Design review: a nanobody against a lokiarchaeal methionine–tRNA ligase

The target is methionine–tRNA ligase from Candidatus Lokiarchaeota archaeon, possibly one domain of it.

Target sequence: MSLKTPNNPTKFNGEFNIFFCLILSMNEKKEIISYGEFLKLDIRIGLVVEAESIPKSRNLIKVMVDLGEEEPRQILAGMAQFFKPEEFVGKKVVVLTNLKPRKMMGLWSKGMILAADVGNKPYLLSLPPEVKEEVPVGSIVR

Starting binder, a nanobody numbered sequentially along the chain: DVQLQESGGGLVQAGGSLRLSCAASGSILSFNYVGWWRQAPGKEREFVARIVLGTKILLADSVKGRFTISIDSAENTLALQMNRLKPEDTAVYYCFAYKGGKYWGQGTQVTVSS

Folding the sequences together gives this model.
Amino acid sequence: MSLKTPNNPTKFNGEFNIFFCLILSMNEKKEIISYGEFLKLDIRIGLVVEAESIPKSRNLIKVMVDLGEEEPRQILAGMAQFFKPEEFVGKKVVVLTNLKPRKMMGLWSKGMILAADVGNKPYLLSLPPEVKEEVPVGSIVR
Amino acid sequence: DVQLQESGGGLVQAGGSLRLSCAASGSILSFNYVGWWRQAPGKEREFVARIVLGTKILLADSVKGRFTISIDSAENTLALQMNRLKPEDTAVYYCFAYKGGKYWGQGTQVTVSS
């Protein structure tokens, strides 16, 4: 992929652009979206009320999240190789709530708990401890 | 497995108070989610209040400042203290718990007369 000077079809920085593109592919940058596309996401603060291992699964934890809804919501999280279920209970987490439900290991997952991926290890996103109790479950994240 | 039984409902005049209790088979503190829901005639069941992990309380906006939810570990009950009751609070009140599954009580009628 090469670029050229503005208003000139010839590529001006071809070799530099190729090198830059290779660096970008190593960082896996995603395509730019509009603000309107972002607004389609319903992201909220939830509280983990239960978490347990799933029989015959080495990768998934069944997490029950209170989002201020009629009942806790079931979400399957791919964190079992790094964390025990009990480490989740009582944490406030960031949840994408309007993800299309997906069935895994015979169980439905109705959302996604967001995490930072550092070297293929997920780290839960949460609130600073000093304000955690001030932010109600179900609060919008924007 | 889990059995929940509400008590304390009844008829009360507007502005009055009523205390509901929910008895559980087994320890009430063993439930990571316990709460109260209500259903008025012709309406869908709606959230009232809940306690998570024995301490984290959430109240519906419509009852904040009027209702208090608590656990009495000595009596092994979940309680809902309802003050300054309004006719709009008239409903069947249900105890709800989550522990590996959903559990509902049979309900107790609360009627608030004007």

Structures and outcomes alike are computed, not measured: each verdict is an in silico prediction of binding, taken from how a model scores the interface.

Trial 1. Looked at K102->H, an edit in CDR3 of the starting design. Predicted call: reduces binding. In the starting model, the binder's K102 forms a salt bridge with the target's E71. With histidine there, the model no longer settles on a trustworthy placement, so the new contacts cannot be read. A likely reason is charge: histidine is shorter than lysine and mostly neutral near neutral pH, so it answers a glutamate less well. The starting design stays the running best.

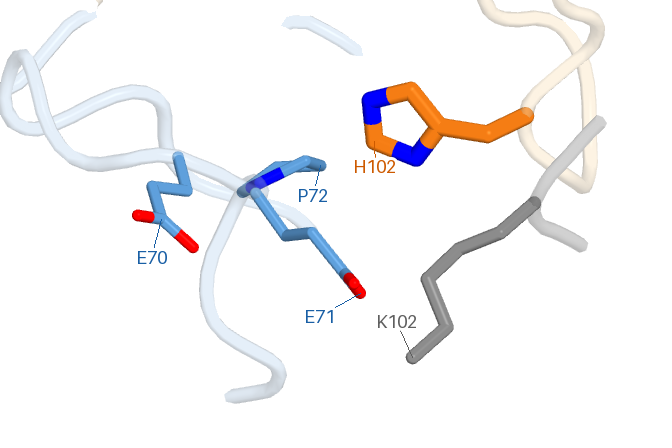
K102->H in close-up, with the old side chain gray, the new one orange and the target's E70, E71 and P72 blue. Here and below, any dashes link polar atoms that lie close in one sampled model; the discussion ignores those that don't recur across predictions.

Trial 2. With V52->Y + F96->N + K102->Y, the association of this binder with the target is predicted to deteriorate, and by a large margin. V52, in CDR2, packs against the target's V49; F96, in CDR3, only grazes E71; K102 holds its salt bridge with E71. None of the three replacements has a reliable position in the new model. Losing the lysine's charge probably contributes, in line with trial 1, but the edits came together and the shares of V52->Y and F96->N cannot be separated. The running best is unchanged.

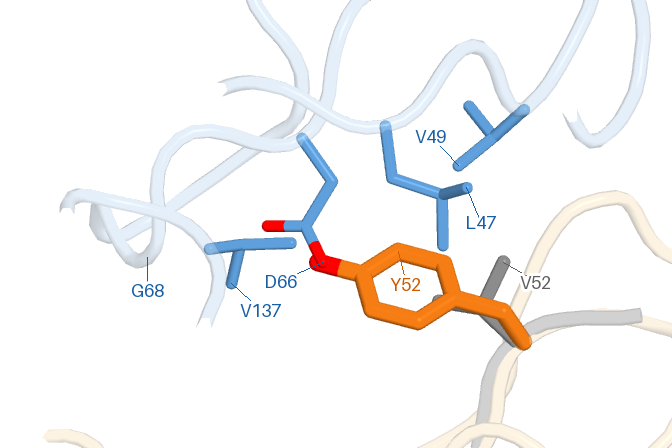
V52->Y, with the variant laid onto the earlier design's pose, near the target's L47, V49, D66, G68 and V137.

Trial 3. Log entry: Y33->F against the running best, predicted equivalent. Y33 sits in CDR1 and packs on the target's P72. Phenylalanine keeps that contact and adds E71, while the binder's neighboring L53 now packs on V49. The edit removes only a hydroxyl, and that hydroxyl had no recorded hydrogen bond to the target, which probably explains why so little changes. The edit is not carried forward.

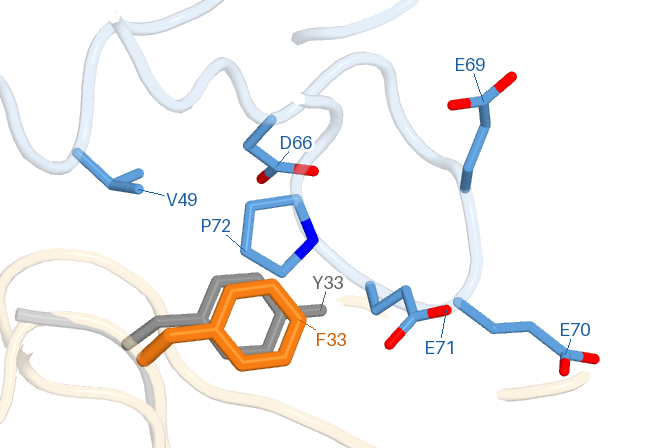
Y33->F in close-up, with the target's V49, D66, E69, E70, E71 and P72.

Trial 4. Binding of this binder to the target, given K56->F + F96->Y + Y98->W, is predicted to stay about level. In CDR2, F56 keeps the packing on the target's L47 that K56 had. In CDR3, Y96 grazes E70 and E71, where F96 grazed only E71. W98 still packs on M64 and P72, and now hydrogen-bonds to E50 instead of packing on it. N32 also gains a hydrogen bond to E50. These look like gains, yet the prediction does not move, and the contacts do not say why. The starting design remains the running best.

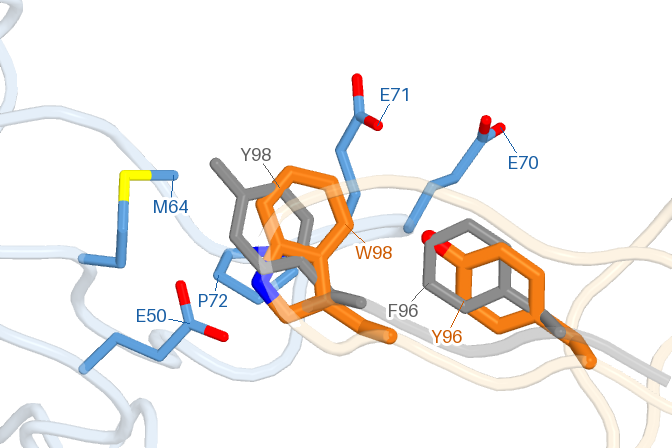
Y98->W and F96->Y in close-up, with the target's E50, M64, E70, E71 and P72.

Trial 5. Looked at Y98->I, a single edit in CDR3. Predicted call: does next to nothing to binding. The binder's Y98 packs on the target's E50, M64 and P72; isoleucine, smaller and not aromatic, keeps only P72. Elsewhere, the framework residue W37 picks up packing on E71, which may offset part of the loss. The edit is left out of the running best.

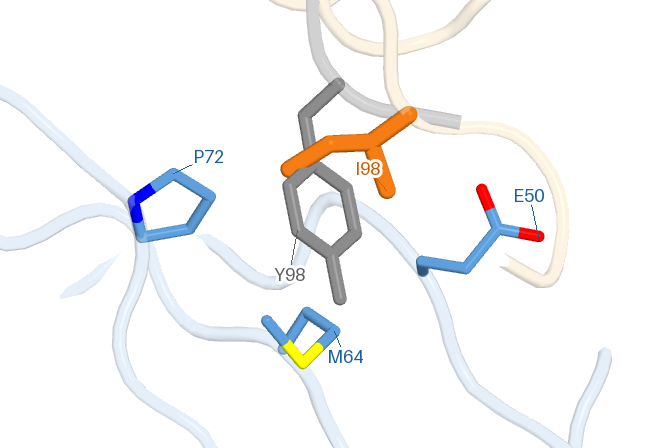
Y98->I in close-up, with the target's E50, M64 and P72.

Trial 6. With L53->I, the association of this binder with the target is predicted to deteriorate. L53, in CDR2, lies lightly against the target's V48, V49, V89 and G90, a largely greasy patch. Isoleucine is just as greasy and the same size, differing only in where it branches, but the model cannot place it with confidence. Polarity and bulk therefore offer no explanation, and the contacts supply none. Leucine stays, and so does the running best.

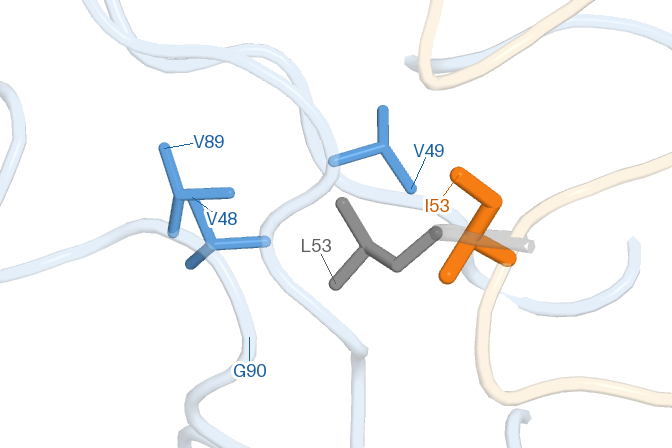
L53->I in close-up, with the target's V48, V49, V89 and G90.

Trial 7. Log entry: Y33->I + F96->Y + Y98->W against the running best, predicted far better. I33 keeps the packing on the target's P72. Y96 now hydrogen-bonds to the backbone of E70, and W98 adds V49 to the E50, M64 and P72 that Y98 already touched. K102 also turns to E70, packing on it and forming a salt bridge. Some contacts go: N32 and V52 no longer pack on V49, and G100 loses its backbone hydrogen bond to E50. The broad, aromatic tryptophan plausibly helps cover this patch, but trial 4 had the same edits at 96 and 98 without a gain, so the credit belongs to no single edit. All three are carried forward in a new running best.

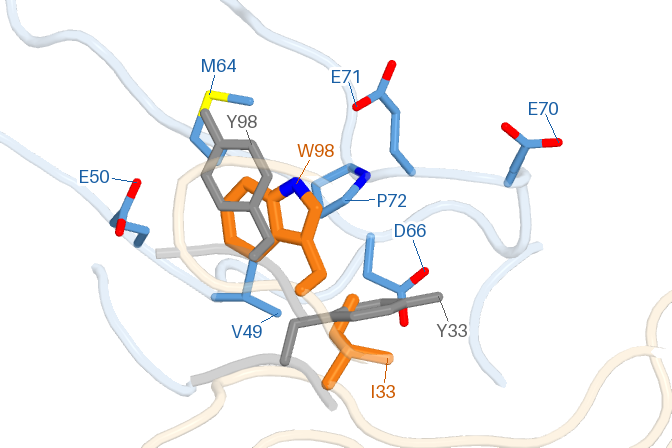
Y98->W and Y33->I in close-up, with the target's V49, E50, M64, D66, E70, E71 and P72.

Trial 8. Binding of this binder to the target, given I33->L + L53->F + K56->H, is predicted to stay about level. L33 packs on the target's V49 as well as P72, and F53 spreads over L47, V48, V49, V89 and G90. H56 keeps L47 but gives up the salt bridge K56 had made with E133. In CDR3, Y96 loses its hydrogen bond to the backbone of E70, and K102 no longer packs on E70. Gains in greasy contact may be balanced by these polar losses. The running best from trial 7 stands.

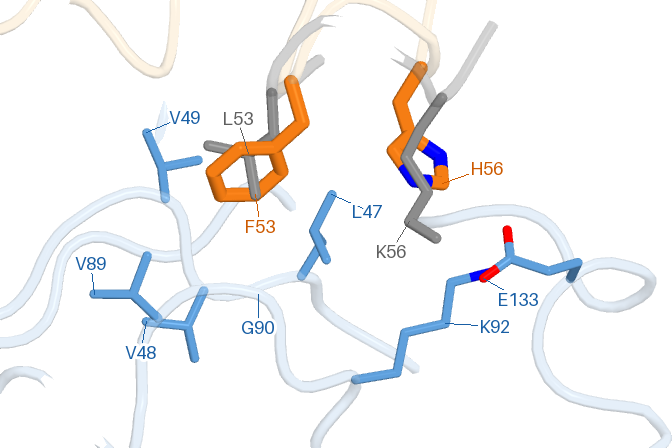
L53->F and K56->H in close-up, with the target's L47, V48, V49, V89, G90, K92 and E133.

Trial 9. Looked at V52->A + K56->F + G100->K. Predicted call: enhances binding. In CDR2, A52 merely skims the surface where V52 packed on the target's L47, and F56 trades the salt bridge with E133 for packing on K92 while keeping L47. In CDR3, G100 hardly met E50; K100 packs on it and forms salt bridges with both E50 and E52. A positive charge placed between two glutamates is the likeliest source of the gain, though the three edits were not tested apart. All three join the running best.

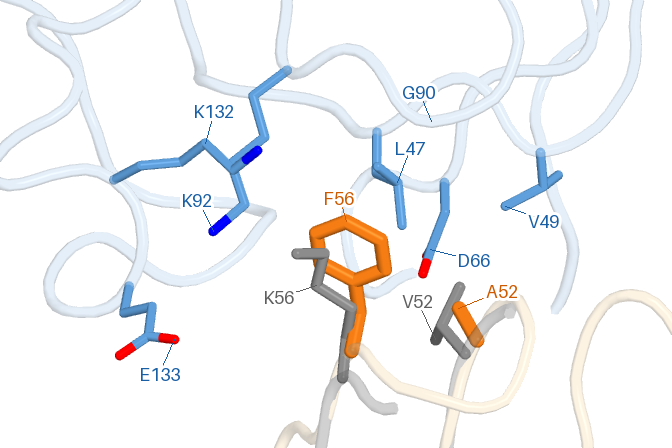
K56->F and V52->A in close-up, with the target's L47, V49, D66, G90, K92, K132 and E133.

Trial 10. With R50->I, the association of this binder with the target is predicted to deteriorate badly. R50, in CDR2, forms a salt bridge with the target's D66 and packs on G68. Isoleucine has neither charge nor a polar group to offer an aspartate, which probably accounts for the drop, and the model finds no dependable position for it. The running best keeps R50.

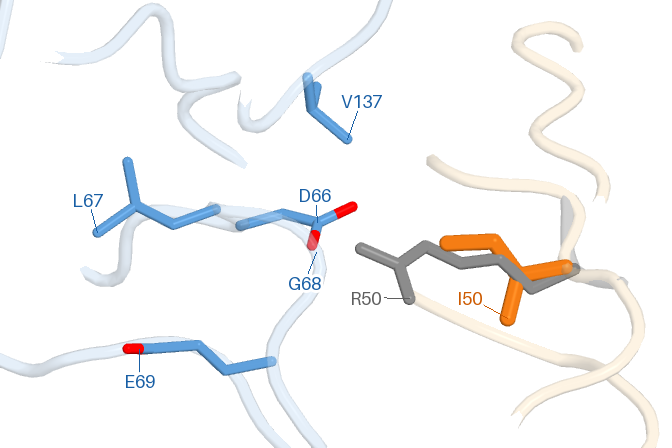
R50->I, with the variant laid onto the earlier design's pose, near the target's D66, L67, G68, E69 and V137.

Trial 11. Log entry: L58->M + Y96->F + K100->G against the running best, predicted worse. M58, in CDR2, packs on the target's V137, which L58 only brushed. In CDR3, F96 lacks the hydroxyl of Y96 and loses the hydrogen bond to the backbone of E70, while G100 has no side chain to reach E50 or E52, so both salt bridges vanish. Those polar losses are the probable cause, though their shares are unknown. The running best is unchanged.

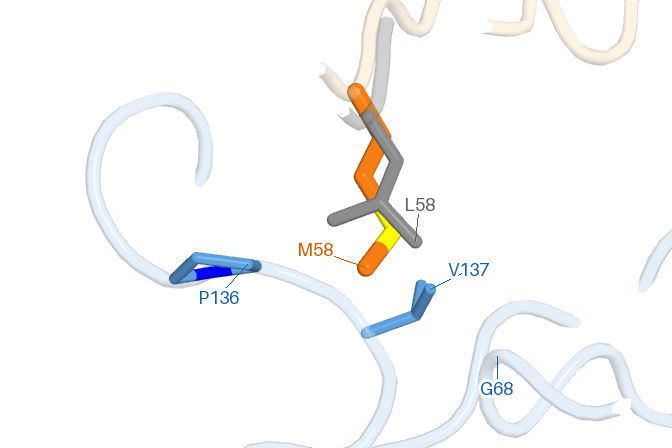
L58->M in close-up, with the target's G68, P136 and V137.

Trial 12. Binding of this binder to the target, given R50->H, is predicted to rise. The salt bridge with the target's D66 and the packing on G68 are replaced by a hydrogen bond from H50 to D66. Set beside trial 10, this suggests that the position needs a polar partner for D66 but not necessarily arginine's full length or charge. Why histidine should surpass arginine is not evident from the contacts. As the only edit here, it earns the credit and enters the running best.

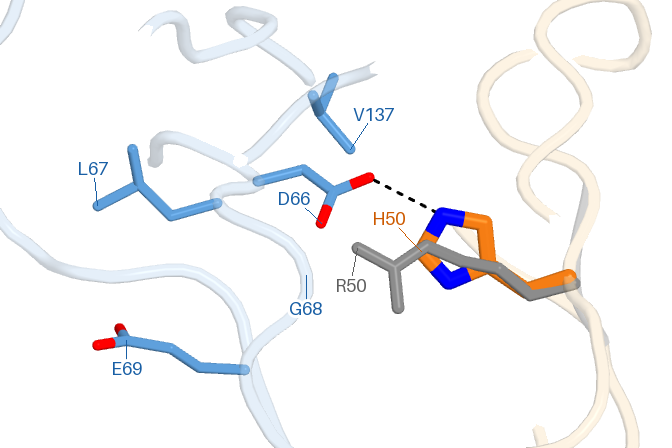
R50->H in close-up, with the target's D66, L67, G68, E69 and V137.

Trial 13. Looked at L53->F, now on its own. Predicted call: reduces binding. L53 packs on the target's V49 and V89; F53 keeps both and adds L47 and G90. Nearby, F56 gains packing on K132 and E133, and W98 gains V49. More contact thus comes with a poorer prediction, and the contacts do not explain it; the larger ring may simply fit less comfortably. L53 stays in the running best.

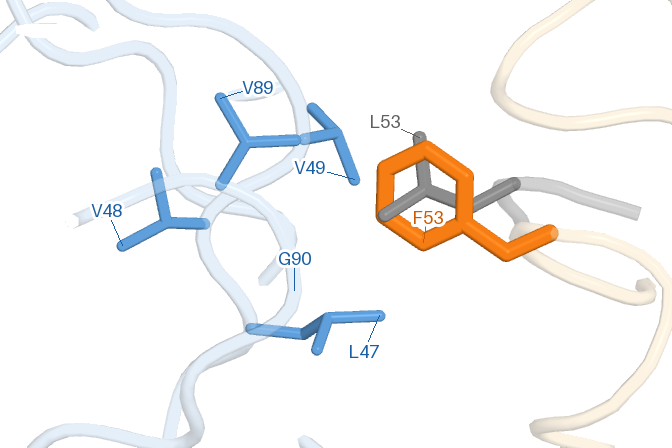
L53->F in close-up, with the target's L47, V48, V49, V89 and G90.

Trial 14. With Y96->L, the association of this binder with the target is predicted to deteriorate. Y96 hydrogen-bonds to the backbone of the target's E70, whereas L96 just brushes that residue. Leucine has no polar group to replace the tyrosine's hydroxyl, the likely reason for the decline. W37 gains packing on E69, evidently without making up for it. The running best keeps Y96.

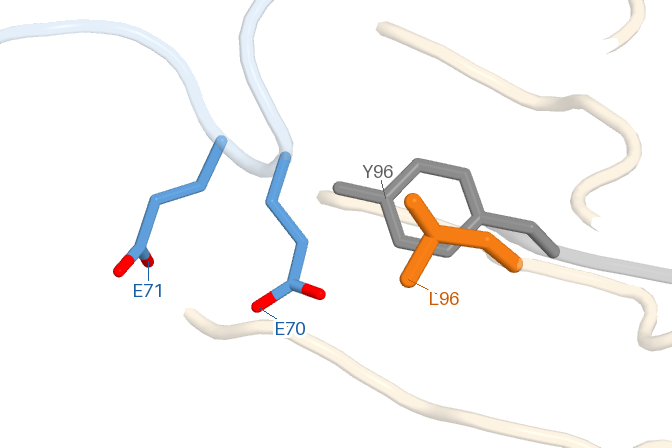
Y96->L in close-up, with the target's E70 and E71.

Trial 15. Log entry: L58->W + K100->H + K102->F against the running best, predicted far worse. W58 adds the target's P136 to the V137 that L58 packs on. H100 keeps a hydrogen bond to E50 but loses the salt bridges with E50 and E52, and F102 packs on E71 without K102's salt bridge to E70. Removing two lysines from an acidic patch is the probable cause, although W58 cannot be cleared. None of the edits is kept.

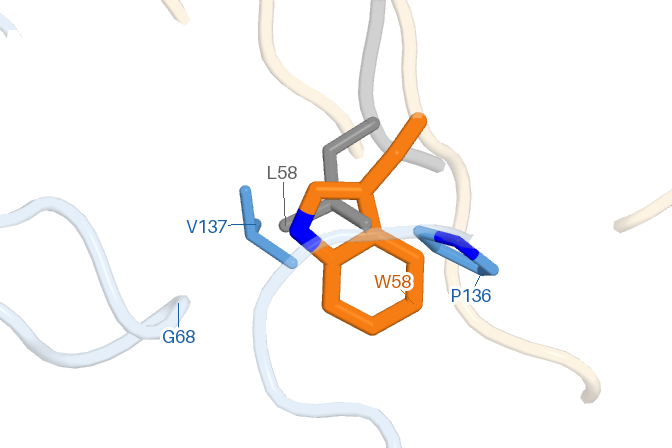
L58->W in close-up, with the target's G68, P136 and V137.

Trial 16. Binding of this binder to the target, given W98->Y, is predicted to drop. W98 packs on the target's E50, M64 and P72; Y98 keeps P72, gains E71 and lets go of E50 and M64. N32 gains packing on V49. Tyrosine's smaller ring system probably covers less of this patch. The running best retains W98.

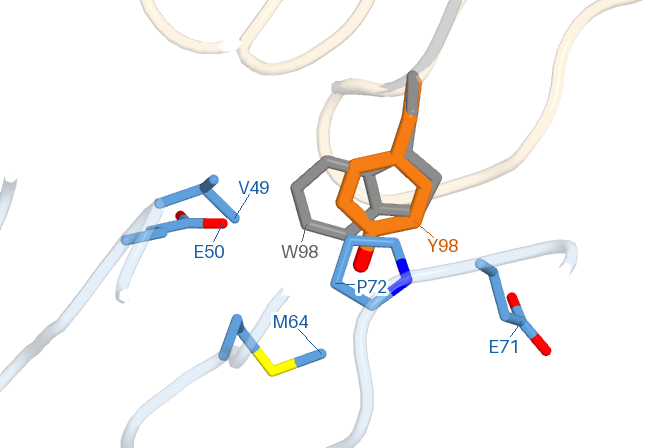
W98->Y in close-up, with the target's V49, E50, M64, E71 and P72.

Trial 17. Looked at F56->N + L58->M + Y96->N. Predicted call: reduces binding, by a large margin. N56 holds on to the target's L47 but loses K92. M58 packs on G68 as well as V137. N96 makes no lasting contact, so the hydrogen bond to E70's backbone is gone, and W104 stops packing on E70. The short, polar asparagines probably replace the aromatic side chains poorly, but the three edits cannot be ranked. The running best is unchanged.

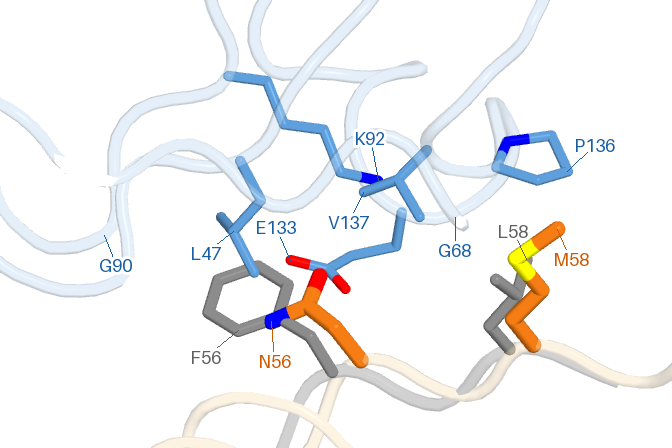
F56->N and L58->M in close-up, with the target's L47, G68, G90, K92, E133, P136 and V137.

The overall best is the design from trial 12, predicted to bind far better than the start. It carries Y33->I, R50->H, V52->A, K56->F, F96->Y, Y98->W and G100->K.

Final binder sequence: DVQLQESGGGLVQAGGSLRLSCAASGSILSFNIVGWWRQAPGKEREFVAHIALGTFILLADSVKGRFTISIDSAENTLALQMNRLKPEDTAVYYCYAWKKGKYWGQGTQVTVSS

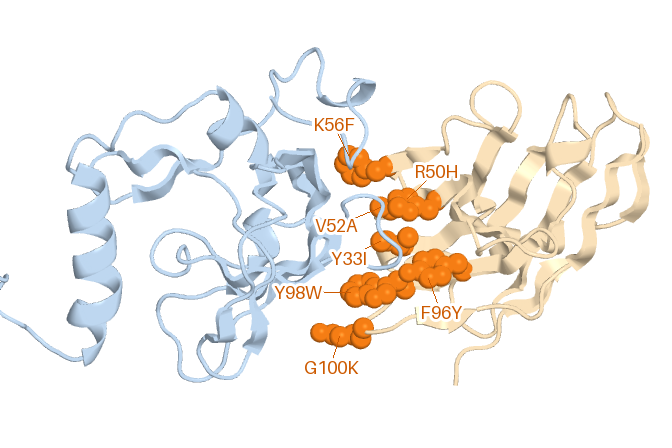
The whole final complex, with the target pale blue, the binder pale orange and the side chains that differ from the start shown as orange spheres.

What this target wants, as far as the predictions go, is a binder that meets its acidic residues with basic or polar side chains and its greasy patches with well-fitted hydrophobic ones. Position 102 favors lysine, facing E70 and E71: histidine alone is predicted worse, and tyrosine and phenylalanine appear only in groups that do far worse. Lysine at 100, facing E50 and E52, arrived with a predicted gain, and both groups that removed it lost ground, but it was never tested alone. Position 50 needs a polar partner for D66; histidine is favored over arginine, and isoleucine is to be avoided.

Around these, tryptophan at 98 is favored over tyrosine in the final setting, covering E50, M64 and P72, although isoleucine cost little in the starting one. Tyrosine at 96 suits the backbone of E70; leucine is predicted worse, and asparagine appears only in groups that fall far. Leucine at 53 is best left alone, since isoleucine and phenylalanine each lower the prediction by themselves. Position 33 tolerates several hydrophobic side chains against P72.

The rest is less certain. Alanine at 52 and phenylalanine at 56 came in with lysine 100, so their own worth is unknown. Leucine at 58 is the cautious choice, as methionine and tryptophan were tried only in groups that lost. Above all, the predictions warn against giving up charge or polarity opposite the acidic residues, and against judging an edit by added contact alone.